Side-chain variants of a minibinder against a bacterial helix-turn-helix motif protein

The target was a bacterial helix-turn-helix motif protein with the sequence: MATPLGEKIRELRKAKGYTLDRLAELTESSKSYIWELENKSPPRPSADKIAKIAAALGVTADYLIDPTETMGVEDATDNAFFRKYRKMDPATKDKVRRMVDLLGEDE

The starting design was a 90-residue minibinder with the sequence: SGEAIRIALRLFYLALNMAELGDPKLTIRNARRFLAHVRRVLPRSPEAAREIHTLFAEIMLEAMRKKAAADGYTEASLRSVRELEEFFAQ

The two are predicted to dock like this:
């Protein structure tokens, strides 16, 4: 029986258009392990494995492991981005801000 | 609009994640979505779109090169960087 974590992984993977093989590759996992995560109740993955899966799926680890998170895929990605943005080096932040400014000039 | 900017940031973030993982094909896939979105919302501002393209390319290539360095500059990692460079040079 699928777990809340496994259901989120499958939903996000399909939304991204990834095959099981591709997600397995990106997370240094076997295809069968990803399949078990999505469809069975295996032991919880290590923190490192959860982090790799979250990065590949564009969400935070907290979003994946918290069964009470009800955000849709797009909102979960926004939250993950804001957390990463806060930790970006200043040069990268400047580039992102410049891109946002340029996008806003035409509206 | 705020929605157009939020969509751009989502697409940017997904592309960045793939670049940080060293996957050139998924980086390019998401980069195409980002750049198409930029063209859609800036149809009359080719200079702004070109600047965004340059900034975006710089960020993606820096991430991919950093991953290649972390991997020890293997043939596969260098080929991934070149694939991404060629995409942005088109």
């Amino acid at each position: 029986m699928a777990t809340p974590l496994g259901e989120k992984i499958r939903e996000l993977r399909k939304a991204k258009g990834y095959t099981l093989d591709r997600l397995a590759e990106l997370t240094e996992s076997s295809k069968s392990y990803i399949w078990e995560l999505e469809n069975k109740s295996p032991p919880r993955p290590s923190a490192d494995k959860i982090a790799k899966i979250a990065a590949a799926l564009g969400v935070t680890a907290d979003y994946l492991i918290d069964p009470t998170e009800t955000m849709g895929v797009e909102d979960a990605t926004d939250n993950a981005f804001f957390r990463k943005y806060r930790k970006m080096d200043p040069a990268t932040k400047d580039k992102v801000r410049r891109m946002v400014d340029l996008l806003g000039e035409d509206e | 609009s705020g929605e157009a900017i939020r969509i751009a940031l989502r697409l940017f973030y997904l592309a960045l994640n793939m670049a940080e993982l060293g996957d050139p094909k998924l980086t390019i896939r998401n980069a195409r979505r980002f750049l198409a979105h930029v063209r859609r919302v800036l149809p009359r501002s080719p200079e702004a779109a070109r600047e965004i393209h340059t900034l975006f390319a710089e960020i993606m290539l820096e991430a991919m090169r950093k991953k290649a360095a972390a991997d020890g500059y293997t043939e596969a990692s260098l080929r991934s960087v070149r694939e991404l460079e060629e995409f942005f040079a088109q």

All structures, and every verdict on whether an edit strengthened, weakened or maintained binding, came from computation rather than measurement.

Round 1 introduced R29Y into the binder's second helix, and the predicted effect was neutral. Arg29 had made no consistent contact with the target, and the tyrosine only grazed the target's Tyr18 and Arg22. Nearby, binder Asn30 and Arg33 gained hydrogen bonds to target Tyr18 and the Lys16 backbone, respectively, but these brought no overall advantage, and the starting design was retained.

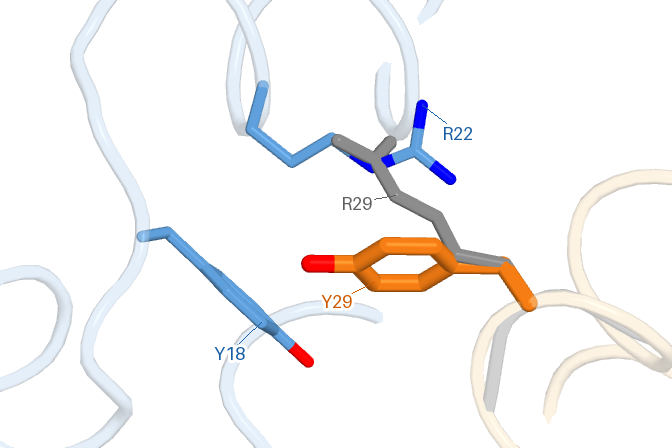
R29Y beside target Tyr18 and Arg22, with the old binder laid onto the new pose, the old side chain in gray, the new one in orange and target residues in blue. Here and below, any dashes link polar atoms that lie close in one sampled model; some don't hold up in repeat predictions, and the text doesn't count them.

Round 2 combined A48E and I59N in the third helix, with a strongly negative predicted effect. Ala48 had rested against the target's Leu102, and Ile59 against its Thr92 and Lys95; afterwards the binder could not be placed reliably. Putting polar groups into two nonpolar contacts was a plausible cause, although the edits could not be judged separately. Both were dropped.

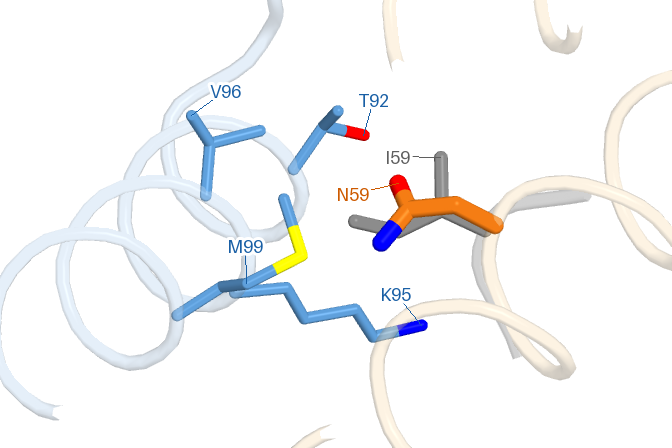
I59N with target Thr92, Lys95, Val96 and Met99.

In round 3, R44H in a loop and L55D in the third helix left predicted binding about the same and were not kept. His44 lost the marginal contact of Arg44 with target Asp106. Leu55 had lain against the target's Lys95, Arg98 and Met99, whereas the aspartate still touched Lys95 and formed a salt bridge with Arg98. That charge pair may have offset the lost hydrophobic contact.

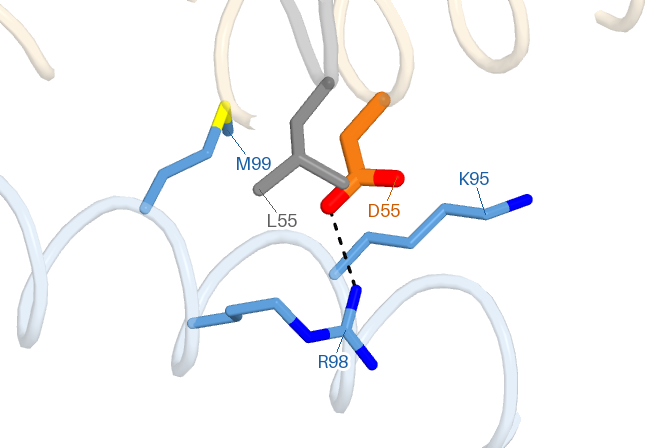
L55D with target Lys95, Arg98 and Met99.

The charge reversal E51K, made in the third helix in round 4, had a neutral predicted effect. Glu51 had formed a salt bridge with the target's Arg98 and touched its Leu102, and the lysine preserved only the Leu102 contact. The salt bridge therefore seemed dispensable, as solvent-exposed ones often are. The starting design stayed in place.

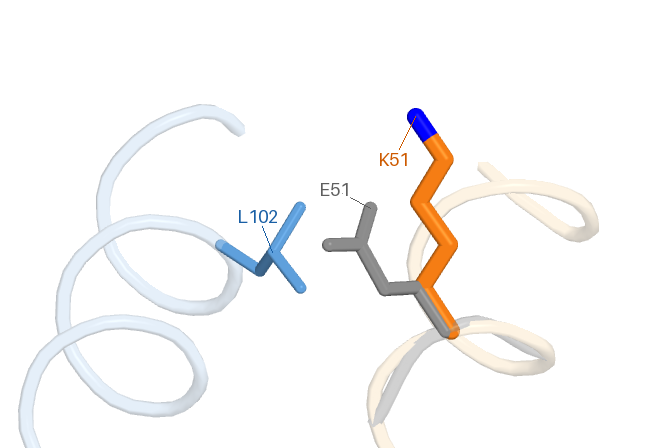
E51K beside target Leu102, with the old binder superimposed on the new pose.

Round 5 paired L26V and F34Y in the second helix, and the prediction was essentially unchanged. The binder's Val26 met the target's Leu26 as its leucine had done, and Tyr34, like Phe34, only brushed target Met99. These conservative substitutions altered little at the interface and were not carried forward.

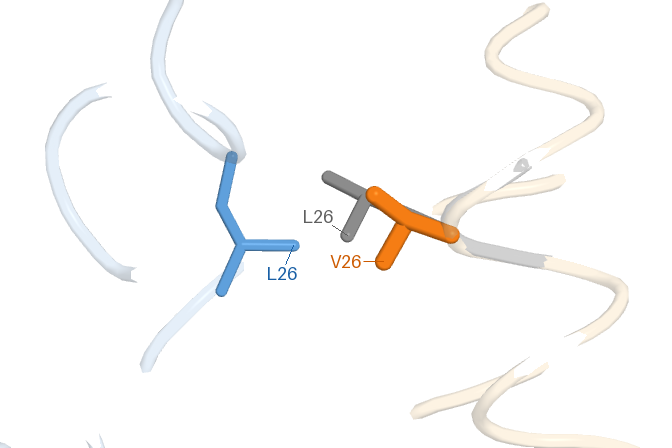
The binder edit L26V beside the target's Leu26, with the old binder superimposed on the new pose.

Round 6 combined R10H in the first helix with L26G in the second, and the predicted effect was strongly positive. Arg10 had formed a salt bridge with target Asp78; His10 hydrogen-bonded to the target's Glu74 and Asp78 and lay against Glu74 and Thr77. Gly26 nearly gave up the contact with target Leu26, while binder Arg6 gained contacts with target Glu74 and Asp75. The compact histidine may have fitted this acidic patch better, or removing the leucine may have let the binder settle differently, but neither edit was tested alone. This variant became the best design so far.

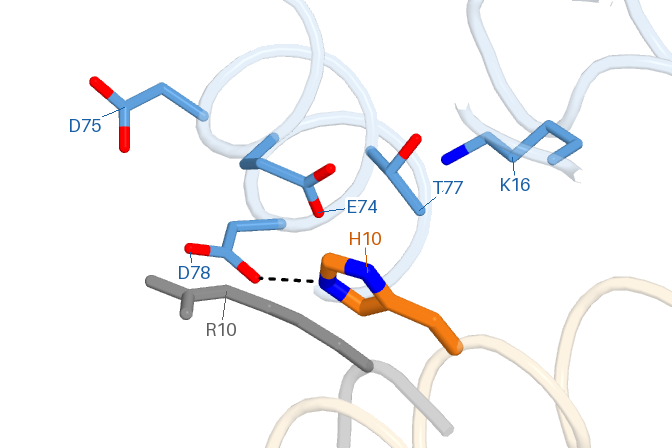
R10H with target Lys16, Glu74, Asp75, Thr77 and Asp78.

In round 7, D23N, in the loop between the first two helices, had a negative predicted effect. Asp23 had scarcely reached the target's Leu26, whereas the asparagine hydrogen-bonded to that residue's backbone. Among other rearrangements, binder Leu14, Val38 and Phe56 lost their respective contacts with target Leu57, Leu103 and Met99, which may have outweighed the new bond. The edit was discarded.

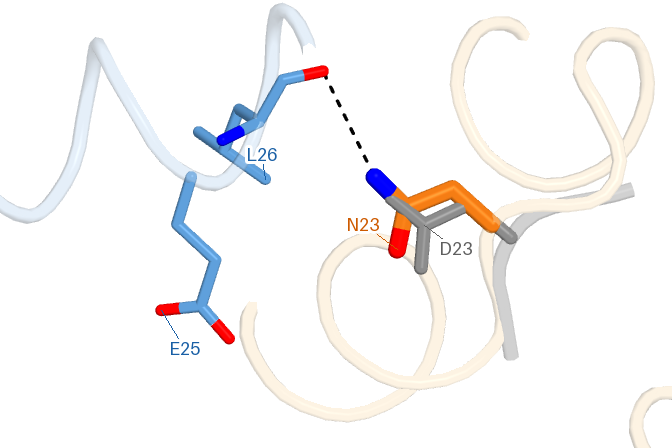
D23N with target Glu25 and Leu26.

Round 8 tested I5L in the first helix, and its predicted effect was strongly negative. Ile5 had touched the target's Leu103, and the leucine reached Val100 as well. Further along the helix, however, binder Arg6 lost its salt bridge to target Asp75, and binder Leu9 and His10 no longer lay against target Val100 and Glu74. The differently branched side chain appeared to gain contact at its neighbours' expense, and Ile5 was retained.

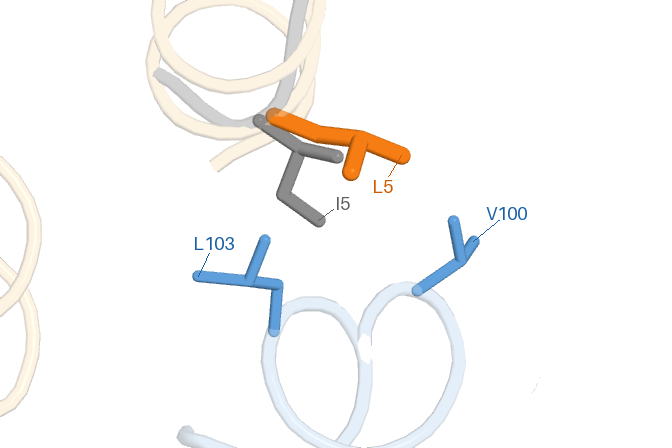
I5L with target Val100 and Leu103, the old binder overlaid on the new pose.

For R6K, in the same helix in round 9, the predicted effect was negative and large. Arg6 had lain along the target's Glu74 and formed salt bridges with Asp75 and Asp78, while the lysine made only glancing contact with Asp78. Positive charge alone seemed insufficient, probably because arginine's broad guanidinium group can engage several carboxylates more readily than lysine's amine. The arginine stayed.

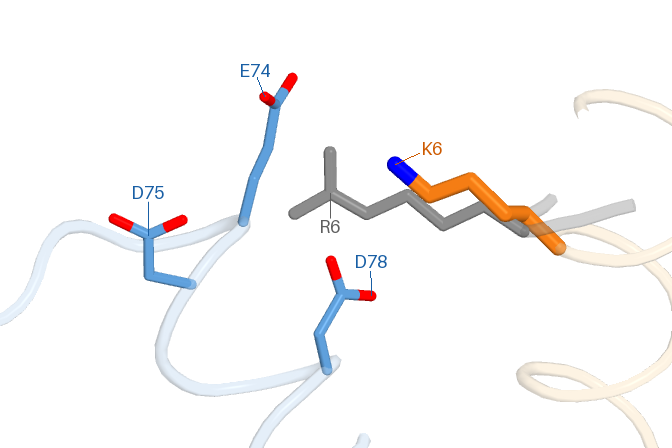
R6K with target Glu74, Asp75 and Asp78.

Round 10 made L55V in the third helix, with a positive predicted effect. The valine kept the leucine's contacts with target Lys95 and Met99 but gave up Arg98. Binder Phe12, Leu42 and Ala48 gained contacts with target Met88, Leu103 and Leu102, respectively, although other nonpolar contacts were lost. The shorter hydrophobic side chain may have let the helices seat more comfortably. L55V joined R10H and L26G in the best design so far.

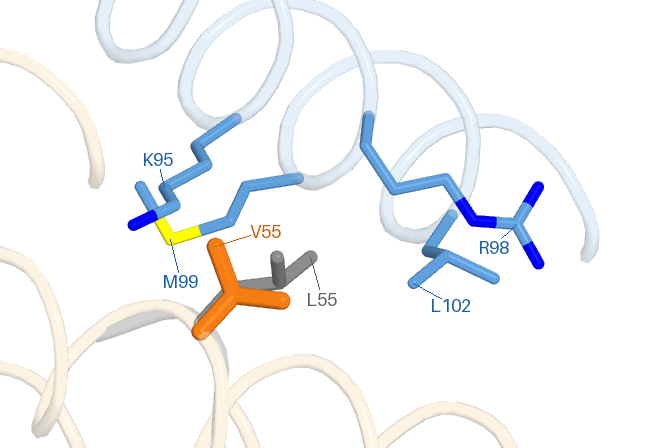
L55V with target Lys95, Arg98, Met99 and Leu102.

Round 11 applied D23N to this new background, where the predicted effect was strongly negative. Asp23 had lightly touched target Leu26, but the asparagine found no lasting partner and the binder shifted on the target. Binder Arg6 lost its salt bridge to target Asp78, and His10 its hydrogen bond to target Glu74, suggesting that the cost arose away from the loop itself. The edit was again rejected.

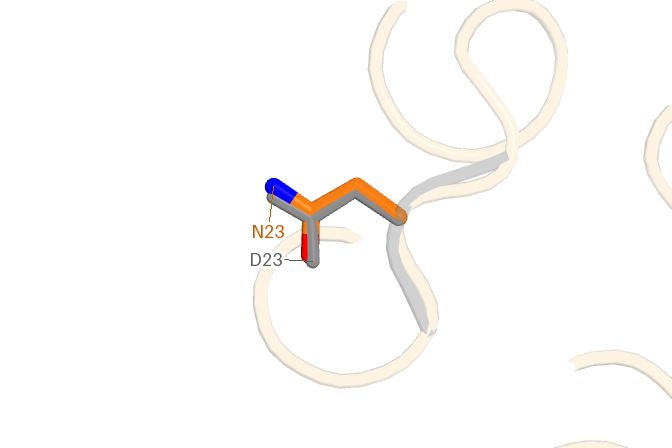
D23N with the old binder overlaid on the new pose and no target residue near enough to be drawn.

R29Y returned in round 12, and the predicted effect was positive. In the best design so far, Arg29 lay against the target's Arg22, placing two positive charges together. The tyrosine removed that pairing and set its ring against target Tyr18 and Arg22. Arg29 had shown no such contact in the starting design, which may explain why the same edit was neutral there. Tyr29 was carried forward.

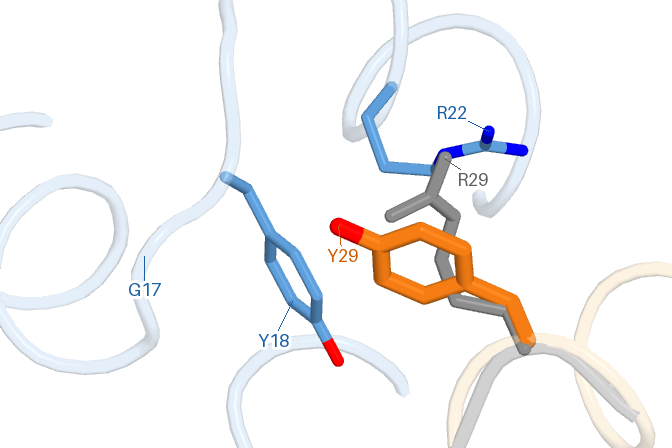
R29Y with target Gly17, Tyr18 and Arg22.

In round 13, Y13L in the first helix made no appreciable difference to predicted binding. The leucine touched the same target residues as the tyrosine, namely Gly58, Ala80, Phe81 and Lys84, but could not hydrogen-bond to the Ala80 backbone. Filling this site with a large hydrophobic group appeared to matter more than the hydroxyl. Tyr13 was kept.

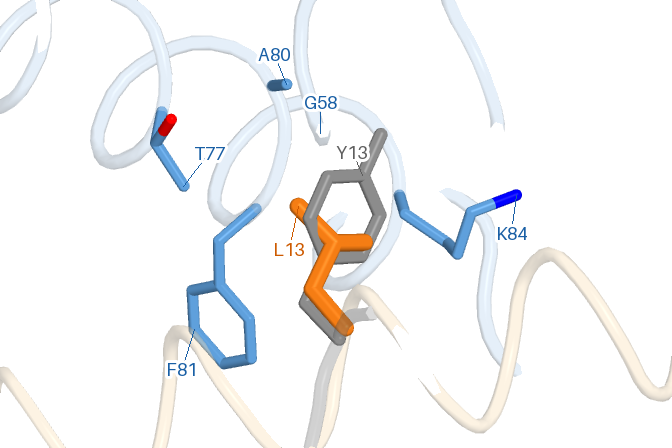
Y13L with target Gly58, Thr77, Ala80, Phe81 and Lys84.

Round 14 joined N17F in the first helix to P43R in a loop, giving a strongly negative predicted effect. Phe17 still touched target Ala55 but lacked the hydrogen bond that Asn17 had made to its backbone. Binder residue 43 had no regular target partner in either form. The lost bond and added bulk were the more visible explanation, though replacing the proline could also have altered the loop. Neither edit was adopted.

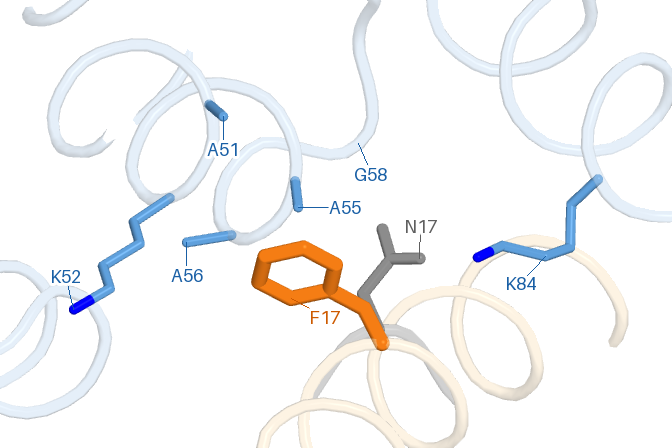
N17F with nearby target residues, including Ala55, Ala56 and Gly58.

Round 15 made L14F in the first helix and I59G in the third, and the predicted effect was sharply negative. Leu14 had rested on the target's Leu57, whereas the larger phenylalanine met its Lys16, Gly58 and Thr77, and binder Asn17 lost its bond to the target backbone. Gly59 retained little of the isoleucine's contact with target Lys95, and glycine also tends to destabilise helices. Either edit could have been responsible, and both were set aside.

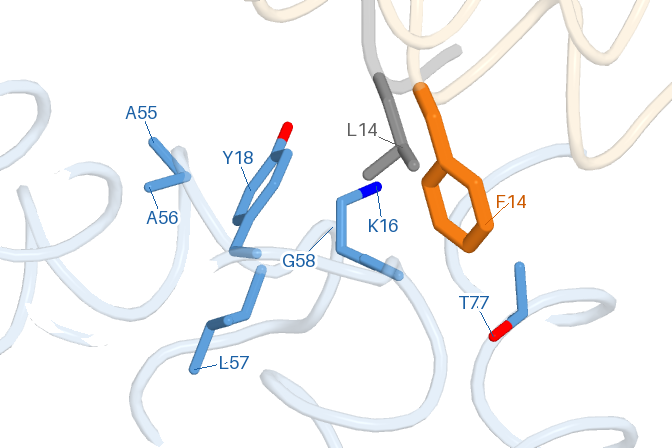
L14F with surrounding target residues, including Lys16, Leu57, Gly58 and Thr77.

The loop edit D23P followed in round 16, with a large negative predicted effect. Asp23 had only skimmed the target's Glu25 and Leu26, and the loss of these faint contacts hardly explained the result. Proline's restricted backbone may have reshaped the loop, since binder His10 lost its hydrogen bond to target Glu74 and Leu14 left target Leu57. The aspartate remained.

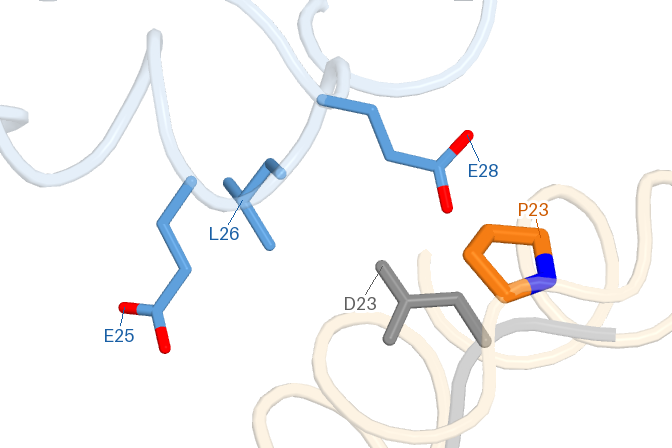
D23P with target Glu25, Leu26 and Glu28.

Round 17 placed N30L in the second helix, and the predicted effect was neutral. Asn30 had hydrogen-bonded to the target's Tyr18, which the leucine only just reached. That bond seemed to contribute little, perhaps because binder Tyr29 also engaged the same residue. The best design so far was unchanged.

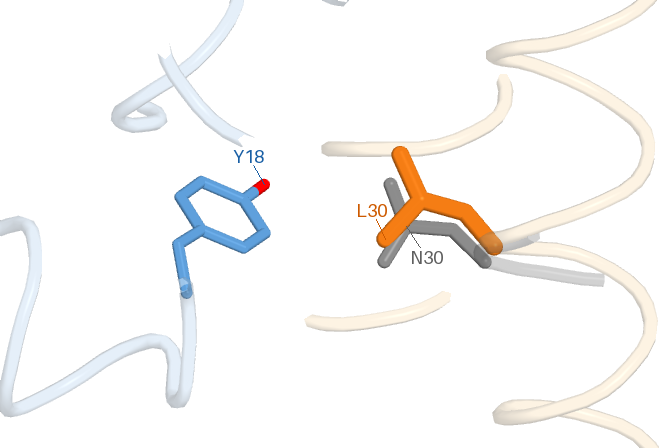
N30L beside target Tyr18.

With D23K in round 18, predicted binding stayed level. The lysine replaced the aspartate's faint contacts at target Glu25 and Leu26 with a salt bridge to target Glu28. A negative charge was thus not essential in this loop, and the new pairing may have supplied compensation that asparagine and proline lacked. The edit was not taken up.

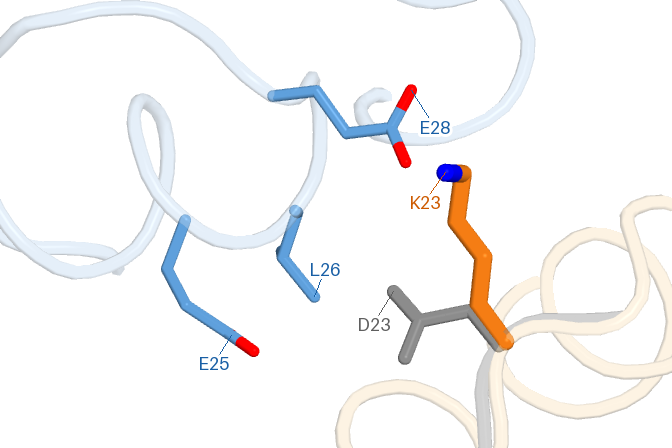
D23K with target Glu25, Leu26 and Glu28.

Round 19 combined L14A in the first helix with R33E in the second, and the predicted effect was strongly negative. Ala14 lost the leucine's contact with target Leu57 and only grazed the target from Lys14 to Gly17. Glu33 could not replace the hydrogen bond that Arg33 had donated to the backbone of target Lys16. Binder Tyr13 also changed some partners, suggesting a displaced first helix, but the share of each edit was unresolved and neither was kept.

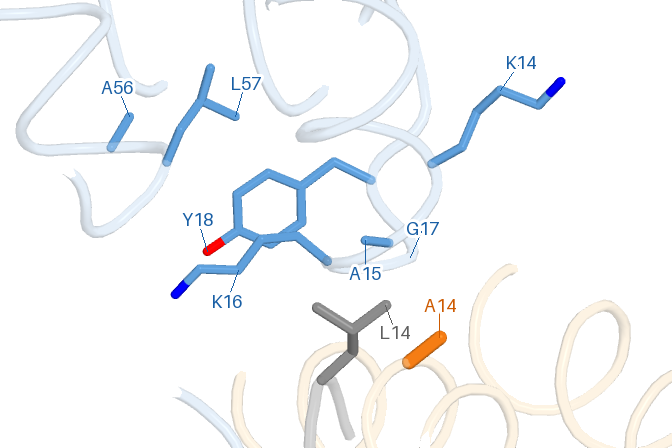
L14A with nearby target residues, including Lys14, Ala15, Lys16, Gly17 and Leu57.

The best design overall was that of round 12, carrying R10H, L26G, R29Y and L55V. It ranked far above the start in predicted binding, and its interface was modelled with confidence. Its sequence was: SGEAIRIALHLFYLALNMAELGDPKGTIYNARRFLAHVRRVLPRSPEAAREIHTVFAEIMLEAMRKKAAADGYTEASLRSVRELEEFFAQ

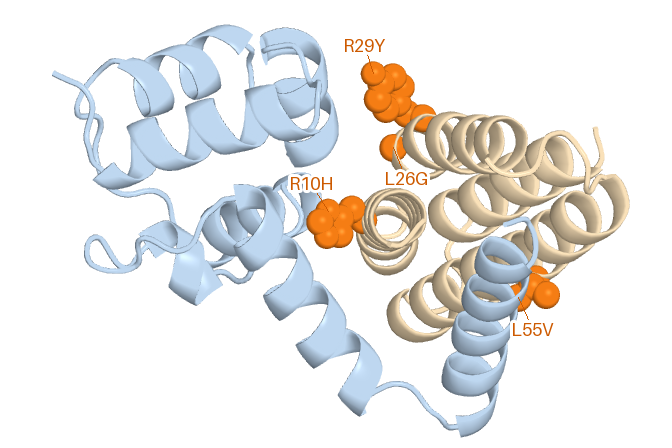
The whole final complex, with the target in pale blue, the binder in pale orange and side chains that differ from the start as orange spheres.

Taken together, the predictions favoured a binder whose first helix matched both the acidic and the hydrophobic surfaces of the target. Against the target's Glu74, Asp75 and Asp78, they preferred arginine to lysine at binder position 6, and favoured histidine at position 10, although that was tested only together with Gly26. Binder Ile5, Leu9 and Phe12 covered the nonpolar surface formed by target Phe81, Met88, Val96, Met99 and Val100, with isoleucine clearly preferred to leucine at position 5. Position 13 accepted either tyrosine or leucine. Paired edits suggested, less firmly, keeping Leu14 against target Leu57, and Asn17 and Arg33 as hydrogen-bond partners for the target backbone.

On the other helices, the predictions favoured tyrosine at binder position 29 once that position lay against target Arg22, and a small branched side chain, valine, at position 55. Binder Ala48, Ile52 and Ile59 completed a nonpolar face along the target helix from Lys95 to Leu103, while the salt bridge of binder Glu51 and the hydrogen bond of Asn30 were each dispensable. The models disfavoured polar residues at binder positions 48 and 59 together, asparagine or proline at position 23, and a positive charge pressed against target Arg22. An added local contact was generally a poor trade when it loosened the first helix's predicted hold on the acidic patch.